# An antibody Fv against a DUF1330 protein

The binder covered a helical stretch and the neighbouring strands and loops of a DUF1330 domain-containing protein from Alphaproteobacteria. All structures and binding effects described here came from computation rather than measurement.

Target sequence: MAAYWIVRVNVLDADKLQAYAPLAAATVEAYGGEYLARGGASETTEGIDYARNVIVRWPDMKTAQKAYHSADYKHARQVLGDGADRLFVIVDGLPA

Starting Fv: VH: EVQLVQSGAEVKKPGSSVKVSCKASGYTFRQSNLSWVRQAPGQGLEWMGEIQIGDGFTYYAQKFQGRVTITADESTSTAYMELSSLRSEDTAVYYCARLPFQRSSEDGYWGQGTLVTVSS VL: NFMLTQPHSVSESPGKTVTISCTRSSGSKSRLNVQWYQQRPGSAPTTVIYRNDQRPSGVPDRFSGSIDSSSNSASLTISGLKTEDEADYYCQSADTLFYVGVFGGGTKLTVL

A model of the two together, with the target as the first chain:
Amino acid sequence: MAAYWIVRVNVLDADKLQAYAPLAAATVEAYGGEYLARGGASETTEGIDYARNVIVRWPDMKTAQKAYHSADYKHARQVLGDGADRLFVIVDGLPA
Amino acid sequence: EVQLVQSGAEVKKPGSSVKVSCKASGYTFRQSNLSWVRQAPGQGLEWMGEIQIGDGFTYYAQKFQGRVTITADESTSTAYMELSSLRSEDTAVYYCARLPFQRSSEDGYWGQGTLVTVSS
Amino acid sequence: NFMLTQPHSVSESPGKTVTISCTRSSGSKSRLNVQWYQQRPGSAPTTVIYRNDQRPSGVPDRFSGSIDSSSNSASLTISGLKTEDEADYYCQSADTLFYVGVFGGGTKLTVL
């Protein structure tokens, strides 16, 4: 049963996001996540536009939460600072 | 019809910079990403970097980090690649391309190429 | 970052089948996602395979792609070889964790 990070991003400071990105990727690798979408083309059909959209798949909800609350990801978030406006949700997947 | 039309050939001296343009048409510009790829004479294809048009985020190959700048102008549907501190080994054809990294689409559209010659 | 290794050249007779290999170095753990490009002399590349095994519209079904996760590799297979298939072929992939594009060194296909 998979779980997901679903992150909607508008970039406010490109340098901060550039510094954040490899730290986030290192966290995803360390905790066994897999990027399913990472800033690819998107079309906002309804609601507020977020130009950058990220989806990470995790083995389970516990792992997804552990990765988010980890010291590694906390450091990545500190590097990002106020460089982006994000809607960040951790969601449980449907059972297999 | 998707088209990527690049600026014309350039001759440059060592130590200077070049800026190549890539005008896109036939699709919604911000709904795609653009890579820059070069090919030295008689050599293979070498990925230089990519811009995600919608958010302006860029990725650069380590070899070019610090010398290459990739930008885009949504109002003109045009992407740009600037390479600084040119050397003779930078002589190549430079391509813009829509490459399908993490998309399900039938991407793989290429510009016609721009020859940049670096000679004293 | 990883590298993609291709044979420098391959050759085969018209009507026969050729397979061009593309091996990814052991430095990446990301899922294989391999594209194949054909480039004729003096021309820009064109896509013959994307996402490992998908053909764009207009590419003949005698072009096929596959991957083998156990050997960390991809293959382009061209059956019923024609003289117009003589070209350079490049595999391409990306490291999705660090978003780095990588091309193989290219393979010159000669149809004898």

Binder residues carry H: or L: for the heavy or light chain, and target residues have no prefix. Numbering is sequential along each chain, not by an antibody scheme.

At the start, CDR-H2 surrounded Arg52 and reached Leu17 and Gln18, while CDR-L3 lay between Arg38 and the helix bearing Ala25 and Glu29.

## CDR-H2 and CDR-L1

Trial 1, H:Phe57→Trp + H:Tyr59→Glu, was predicted to weaken binding greatly. H:Phe57 had rested against Leu17, Gln18 and Arg52, and H:Tyr59 had hydrogen-bonded to Arg52. The variant could not be placed reliably on the target, so its contacts offered no explanation. The starting design remained the running best.

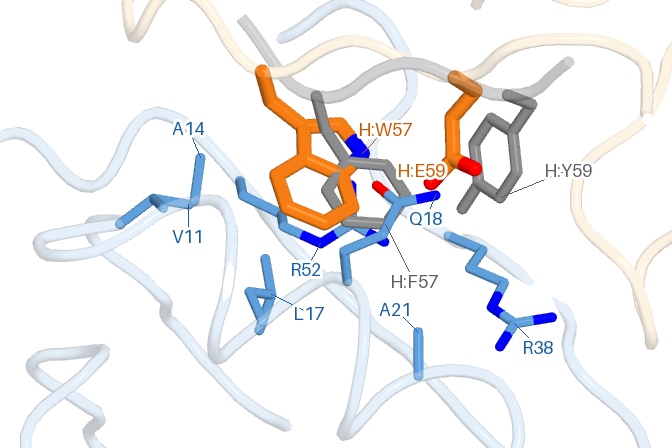
H:Phe57→Trp + H:Tyr59→Glu near Leu17, Gln18 and Arg52, with old side chains gray, new ones orange and target residues blue. Each close-up shows one of several predicted models, with close polar atoms joined by dashes; the description keeps to bonds found in a majority of the models.

In trial 2, H:Gly54→Asn + L:Arg31→Lys was predicted to strengthen binding. H:Gly54 had only grazed Ala51, whereas the asparagine hydrogen-bonded to its backbone. L:Lys31 gave up the arginine's salt bridge to Glu34 and stayed near the like-charged Arg57, and H:Tyr59 lost its bond to Arg52. The new backbone bond may have outweighed these losses, though neither swap was tested alone. Both were carried forward.

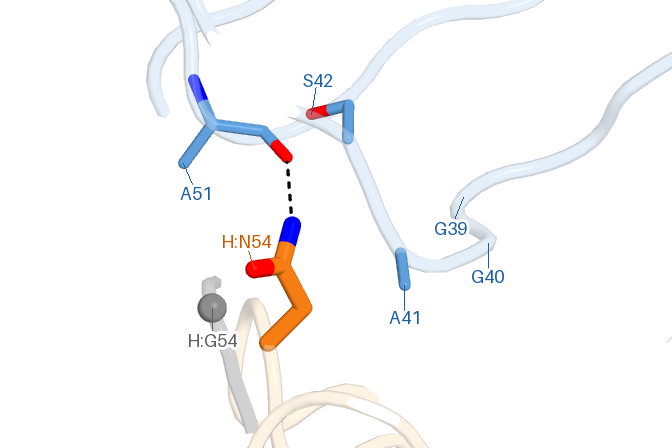
H:Gly54→Asn beside Gly39, Ala41 and Ala51.

## The helix face and Arg52

The design from trial 3, L:Leu97→Thr + L:Phe98→Trp, was predicted to bind more tightly. L:Thr97 traded the leucine's contacts with Glu29 and Tyr35 for Ala25, keeping its backbone bond to Arg38. L:Trp98 covered Ala25, Ala26 and Glu29 as the phenylalanine had, but also reached Pro22 and hydrogen-bonded to Glu29. The bond from H:Tyr59 to Arg52 returned. Alanines leave room for a broad ring, and indole adds a donor that phenylalanine lacks, which plausibly suited this helix. The pair joined the running best.

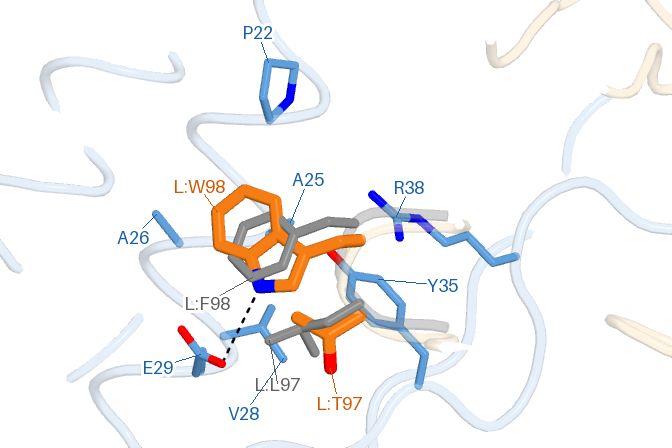
L:Leu97→Thr + L:Phe98→Trp with Pro22, Ala25, Ala26, Glu29 and Tyr35.

Trial 4 combined H:Ser32→Ile + L:Trp98→Glu and was predicted to weaken binding sharply. Neither residue at H:32 held a lasting target contact. L:Glu98 lost all the tryptophan's helix contacts, and H:Tyr59 let go of Arg52. Uncovering the alanines and bringing an acid near Glu29 probably both hurt, and the swaps were dropped.

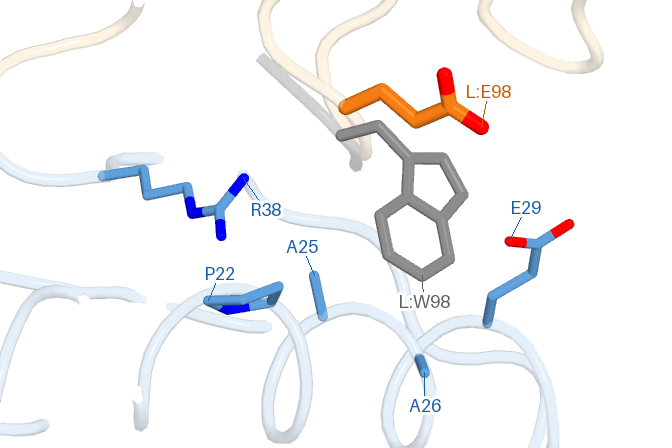
L:Trp98→Glu beside Pro22, Ala25, Ala26 and Glu29.

With H:Arg30→Gly + H:Tyr59→Arg, trial 5 was predicted to bind far more weakly. Glycine removed a faint touch on Ala41 and Ala51. H:Arg59 found no stable partner to replace the tyrosine's bond to Arg52, and H:Phe57 also lost contact with that residue. A positive charge near Arg38 and Arg52 may have unsettled the site. Neither swap was kept.

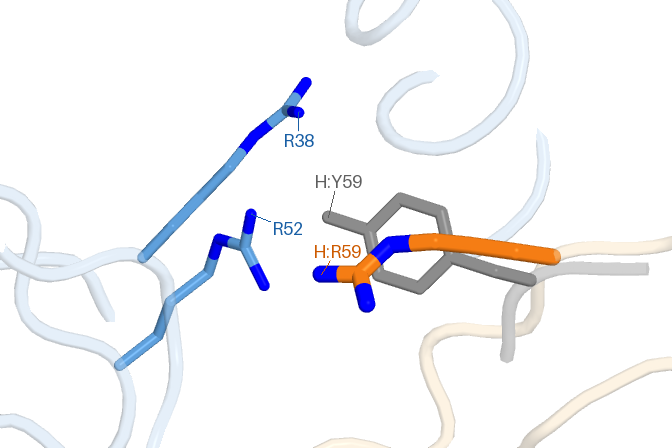
H:Tyr59→Arg near Arg38 and Arg52.

L:Thr97→Asn + L:Trp98→Arg, in trial 6, was predicted to weaken binding. L:Asn97 left Ala25 to lie against Tyr35 and bond to the backbones of Gly33 and Tyr35, still holding Arg38. L:Arg98 formed a salt bridge with Glu29 but no longer covered the helix. The added polar contacts apparently did not repay the lost ring packing, and the running best stood.

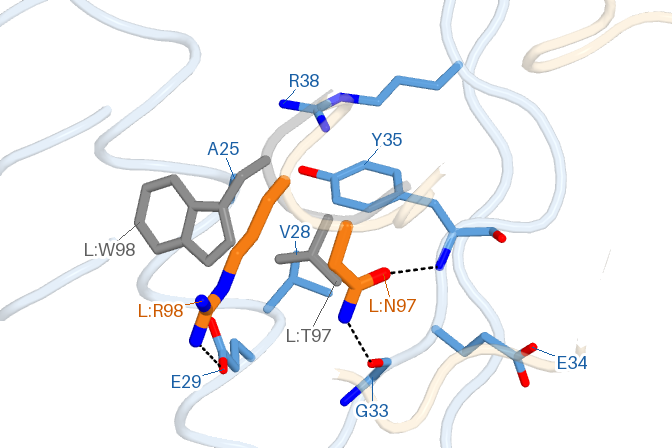
L:Thr97→Asn + L:Trp98→Arg among Ala25, Glu29, Gly33 and Tyr35.

## The heavy-chain side, from Leu17 to Arg52

Trial 7, H:Asp55→Tyr + H:Phe57→Leu, was predicted to weaken binding severely. H:Tyr55 lay against Val11, Gly39 and Arg52 and bonded to the backbones of Gly39 and Ala51, but the aspartate's salt bridge to Arg52 was gone. H:Leu57 kept Leu17 and Gln18 while losing Ala21 and Arg52. H:Gln52 also lost its hold on Arg38 and Gly39, perhaps crowded out by the tyrosine. The pair was discarded.

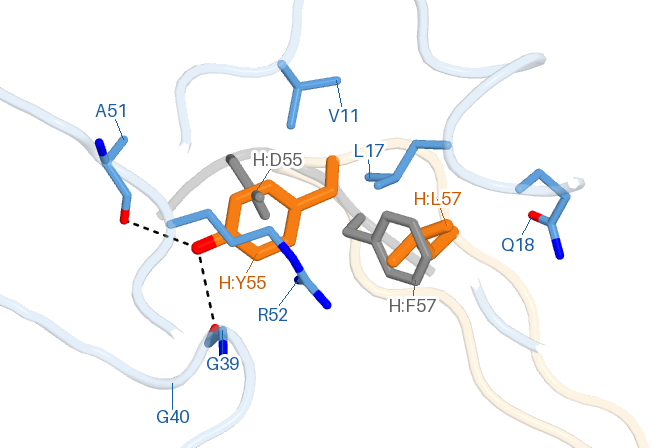
H:Asp55→Tyr + H:Phe57→Leu with Val11, Leu17, Gly39 and Arg52.

The trial 8 variant, H:Phe57→Leu + L:Lys31→Gln, was predicted to bind much more weakly and was set aside. Leucine again fell short of Ala21 and Arg52. L:Gln31 removed the like charge near Arg57 but only brushed Glu34. Although H:Asn54 settled against Ala51, the bonds from H:Tyr59 to Arg52 and L:Trp98 to Glu29 disappeared. Any electrostatic relief seemed too small to cover these losses.

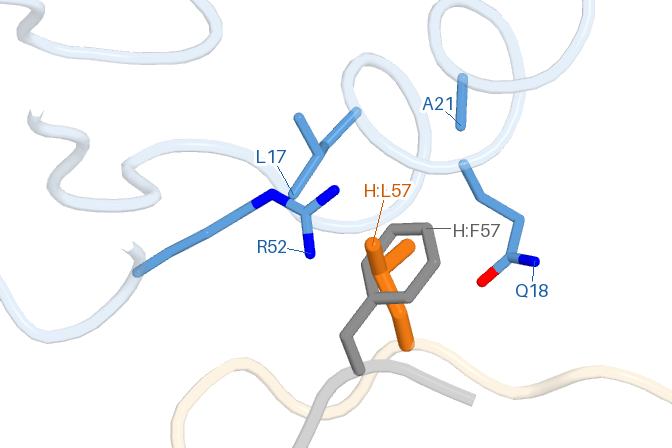
H:Phe57→Leu beside Leu17, Gln18, Ala21 and Arg52.

In trial 9, H:Arg30→Tyr + L:Tyr99→Phe was predicted to weaken binding greatly. Both positions were marginal before and after, H:30 skimming the loop around Ala41 and L:99 skimming Arg38. Elsewhere, H:Gln52 lost its bond to the Gly39 backbone and H:Tyr59 its bond to Arg52. The contacts did not readily explain so large an effect. The running best was unchanged.

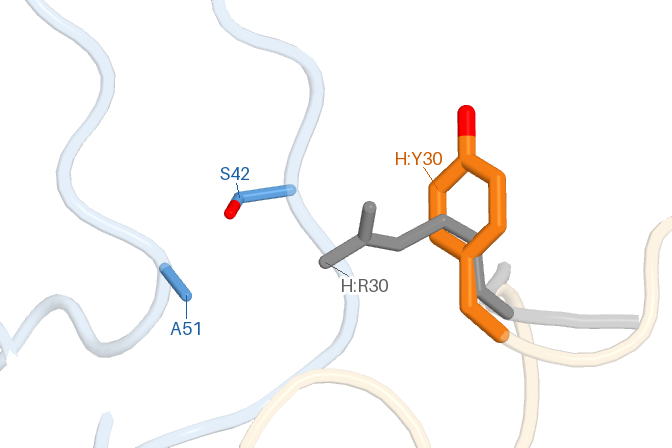
H:Arg30→Tyr near Ser42 and Ala51.

Trial 10 introduced H:Phe57→Leu + H:Thr58→Tyr and was predicted to bind more weakly. H:Leu57 once more lacked Ala21 and Arg52. H:Tyr58 kept the backbone bond to Gln18 but replaced the threonine's side-chain bond with packing. H:Tyr59 lost Arg52, and L:Trp98 lost Pro22. The new ring may have softened the loss relative to the other H:Leu57 variants, but the pair was not retained.

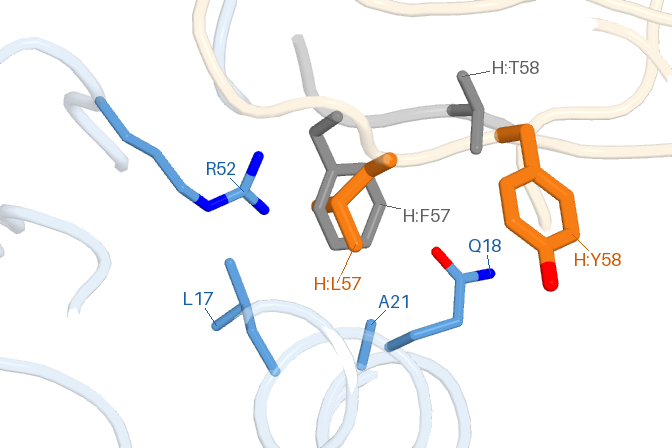
H:Phe57→Leu + H:Thr58→Tyr with Leu17, Gln18, Ala21 and Arg52.

H:Phe57→Gln + H:Thr58→Leu, trial 11, was predicted to weaken binding sharply. H:Gln57 touched Leu17 and hydrogen-bonded to Gln18 but missed Ala21 and Arg52. H:Leu58, having no hydroxyl, held Gln18 only through its own backbone, and H:Tyr59 lost its bond to Arg52. A flexible amide was probably a poor substitute for a flat ring here. Both swaps were dropped.

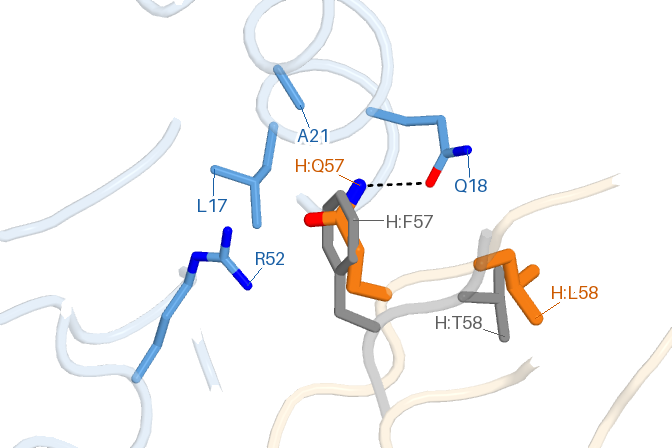
H:Phe57→Gln + H:Thr58→Leu beside Leu17, Gln18, Ala21 and Arg52.

## The loops around Arg38

For trial 12, L:Trp98→Met + L:Tyr99→Asp gave a design predicted to bind far more weakly, and it was not kept. The tryptophan had spanned the helix from Pro22 to Glu29, while the tyrosine had hardly met Arg38. No dependable bound arrangement emerged, so the missing indole was only a suspect.

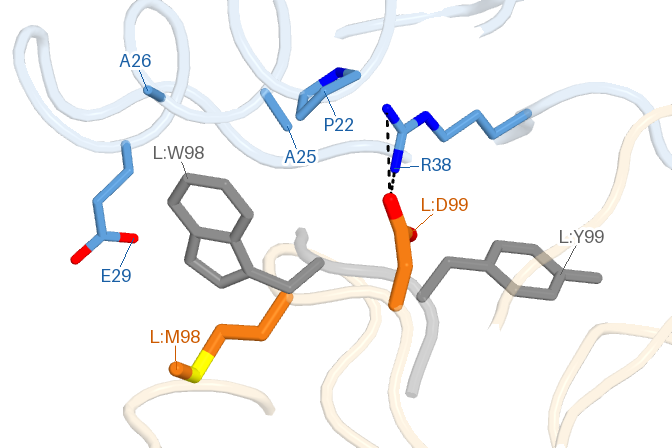
L:Trp98→Met + L:Tyr99→Asp near Pro22, Ala25, Glu29 and Arg38.

Trial 13, H:Arg103→Glu + L:Thr96→Ile, was predicted to strengthen binding. L:Ile96 preserved the backbone bond to Arg38 and added packing against Tyr35 and Arg38, as might suit a nonpolar branch beside a ring and an arginine's aliphatic stem. H:103 made no lasting contact in either form, though its charge reversal could have acted indirectly. New packing also appeared between H:Asn54 and Ala51, H:Asp55 and Val11, and H:Gln102 and Ala37. Both swaps entered the running best, their separate contributions unresolved.

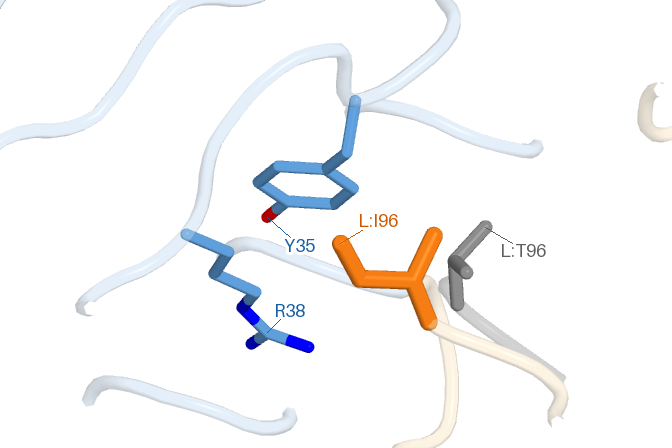
L:Thr96→Ile beside Tyr35 and Arg38.

In trial 14, H:Tyr59→Arg + L:Thr97→Arg was predicted to weaken binding severely. The tyrosine had bonded to Arg52, and the threonine had fitted against Ala25 and Tyr35 while its backbone held Arg38. The variant's placement was too uncertain to read contacts, although repulsion from the target's arginines was a reasonable guess. The running best stood.

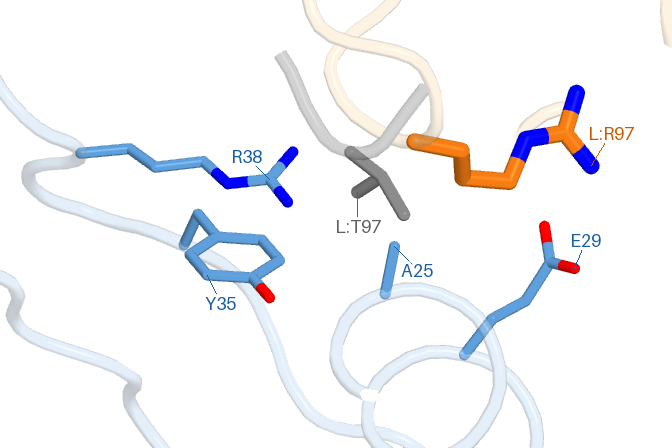
L:Thr97→Arg, overlaid on the earlier design's pose, with Ala25, Glu29, Tyr35 and Arg38.

With H:Phe57→Asn + L:Thr97→Leu, trial 15 was predicted to bind much more weakly and was discarded. It removed the ring between Leu17 and Arg52 and enlarged the residue beside Ala25 and Tyr35, yielding no trustworthy complex. Leucine had been accommodated at L:97 in the starting design, so suspicion fell more on H:Asn57, without proof.

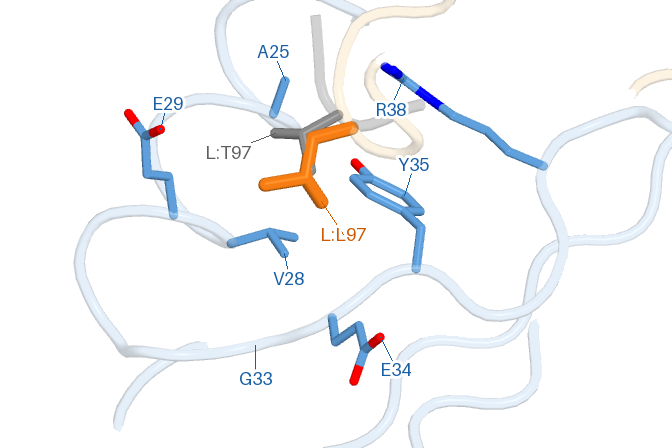
L:Thr97→Leu, overlaid on the earlier design's pose, near Ala25, Val28, Glu29 and Tyr35.

Trial 16, H:Gln52→Trp + H:Phe57→Ser, was predicted to weaken binding greatly. H:Gln52 had lain against Gly39 and bonded to Arg52 and the Arg38 backbone, while H:Phe57 had bridged the helix and Arg52. No reliable pose was found. Added bulk at one position and a gap at the other may both have contributed, and neither swap was kept.

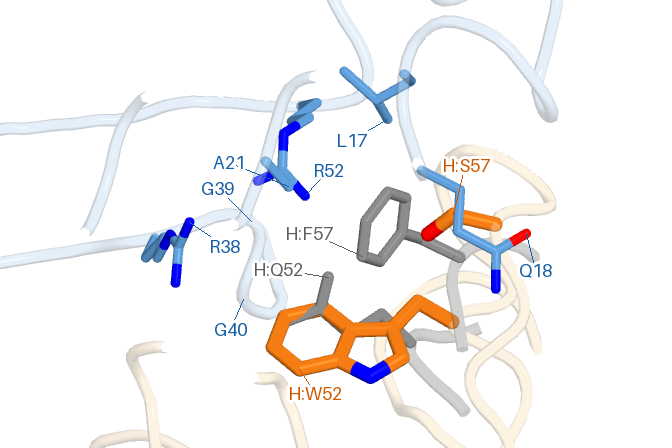
H:Gln52→Trp + H:Phe57→Ser among Leu17, Gln18, Arg38, Gly39 and Arg52.

## The whole interface

The best design overall came from trial 13 and was predicted to bind far more tightly than the start. It carried H:Gly54→Asn + H:Arg103→Glu + L:Arg31→Lys + L:Thr96→Ile + L:Leu97→Thr + L:Phe98→Trp.

Final Fv: VH: EVQLVQSGAEVKKPGSSVKVSCKASGYTFRQSNLSWVRQAPGQGLEWMGEIQINDGFTYYAQKFQGRVTITADESTSTAYMELSSLRSEDTAVYYCARLPFQESSEDGYWGQGTLVTVSS VL: NFMLTQPHSVSESPGKTVTISCTRSSGSKSKLNVQWYQQRPGSAPTTVIYRNDQRPSGVPDRFSGSIDSSSNSASLTISGLKTEDEADYYCQSADITWYVGVFGGGTKLTVL

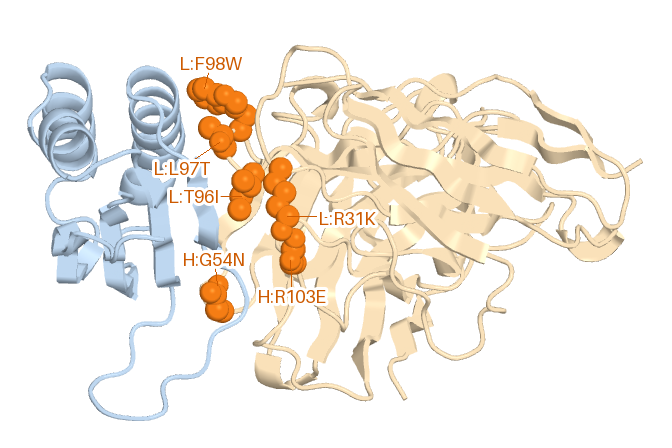
The final complex, with the target pale blue, the binder pale orange and side chains that differ from the start as orange spheres.

Because swaps came in pairs, preferences at single positions remained inferences. Around Arg52, the predictions favored glutamine at H:52, an acid at H:55, phenylalanine at H:57 and tyrosine at H:59. They also favored an amide at H:54 for the target's loop backbone and threonine at H:58 for Gln18. In CDR-L3, they favored a branched nonpolar residue at L:96 against Tyr35 and Arg38, a compact threonine at L:97, and tryptophan at L:98 to cover the helix alanines and bond to Glu29. They argued against replacing H:Phe57 or L:Trp98, putting bulky rings at H:52 or H:55, and placing charges at H:59, L:97 or L:98.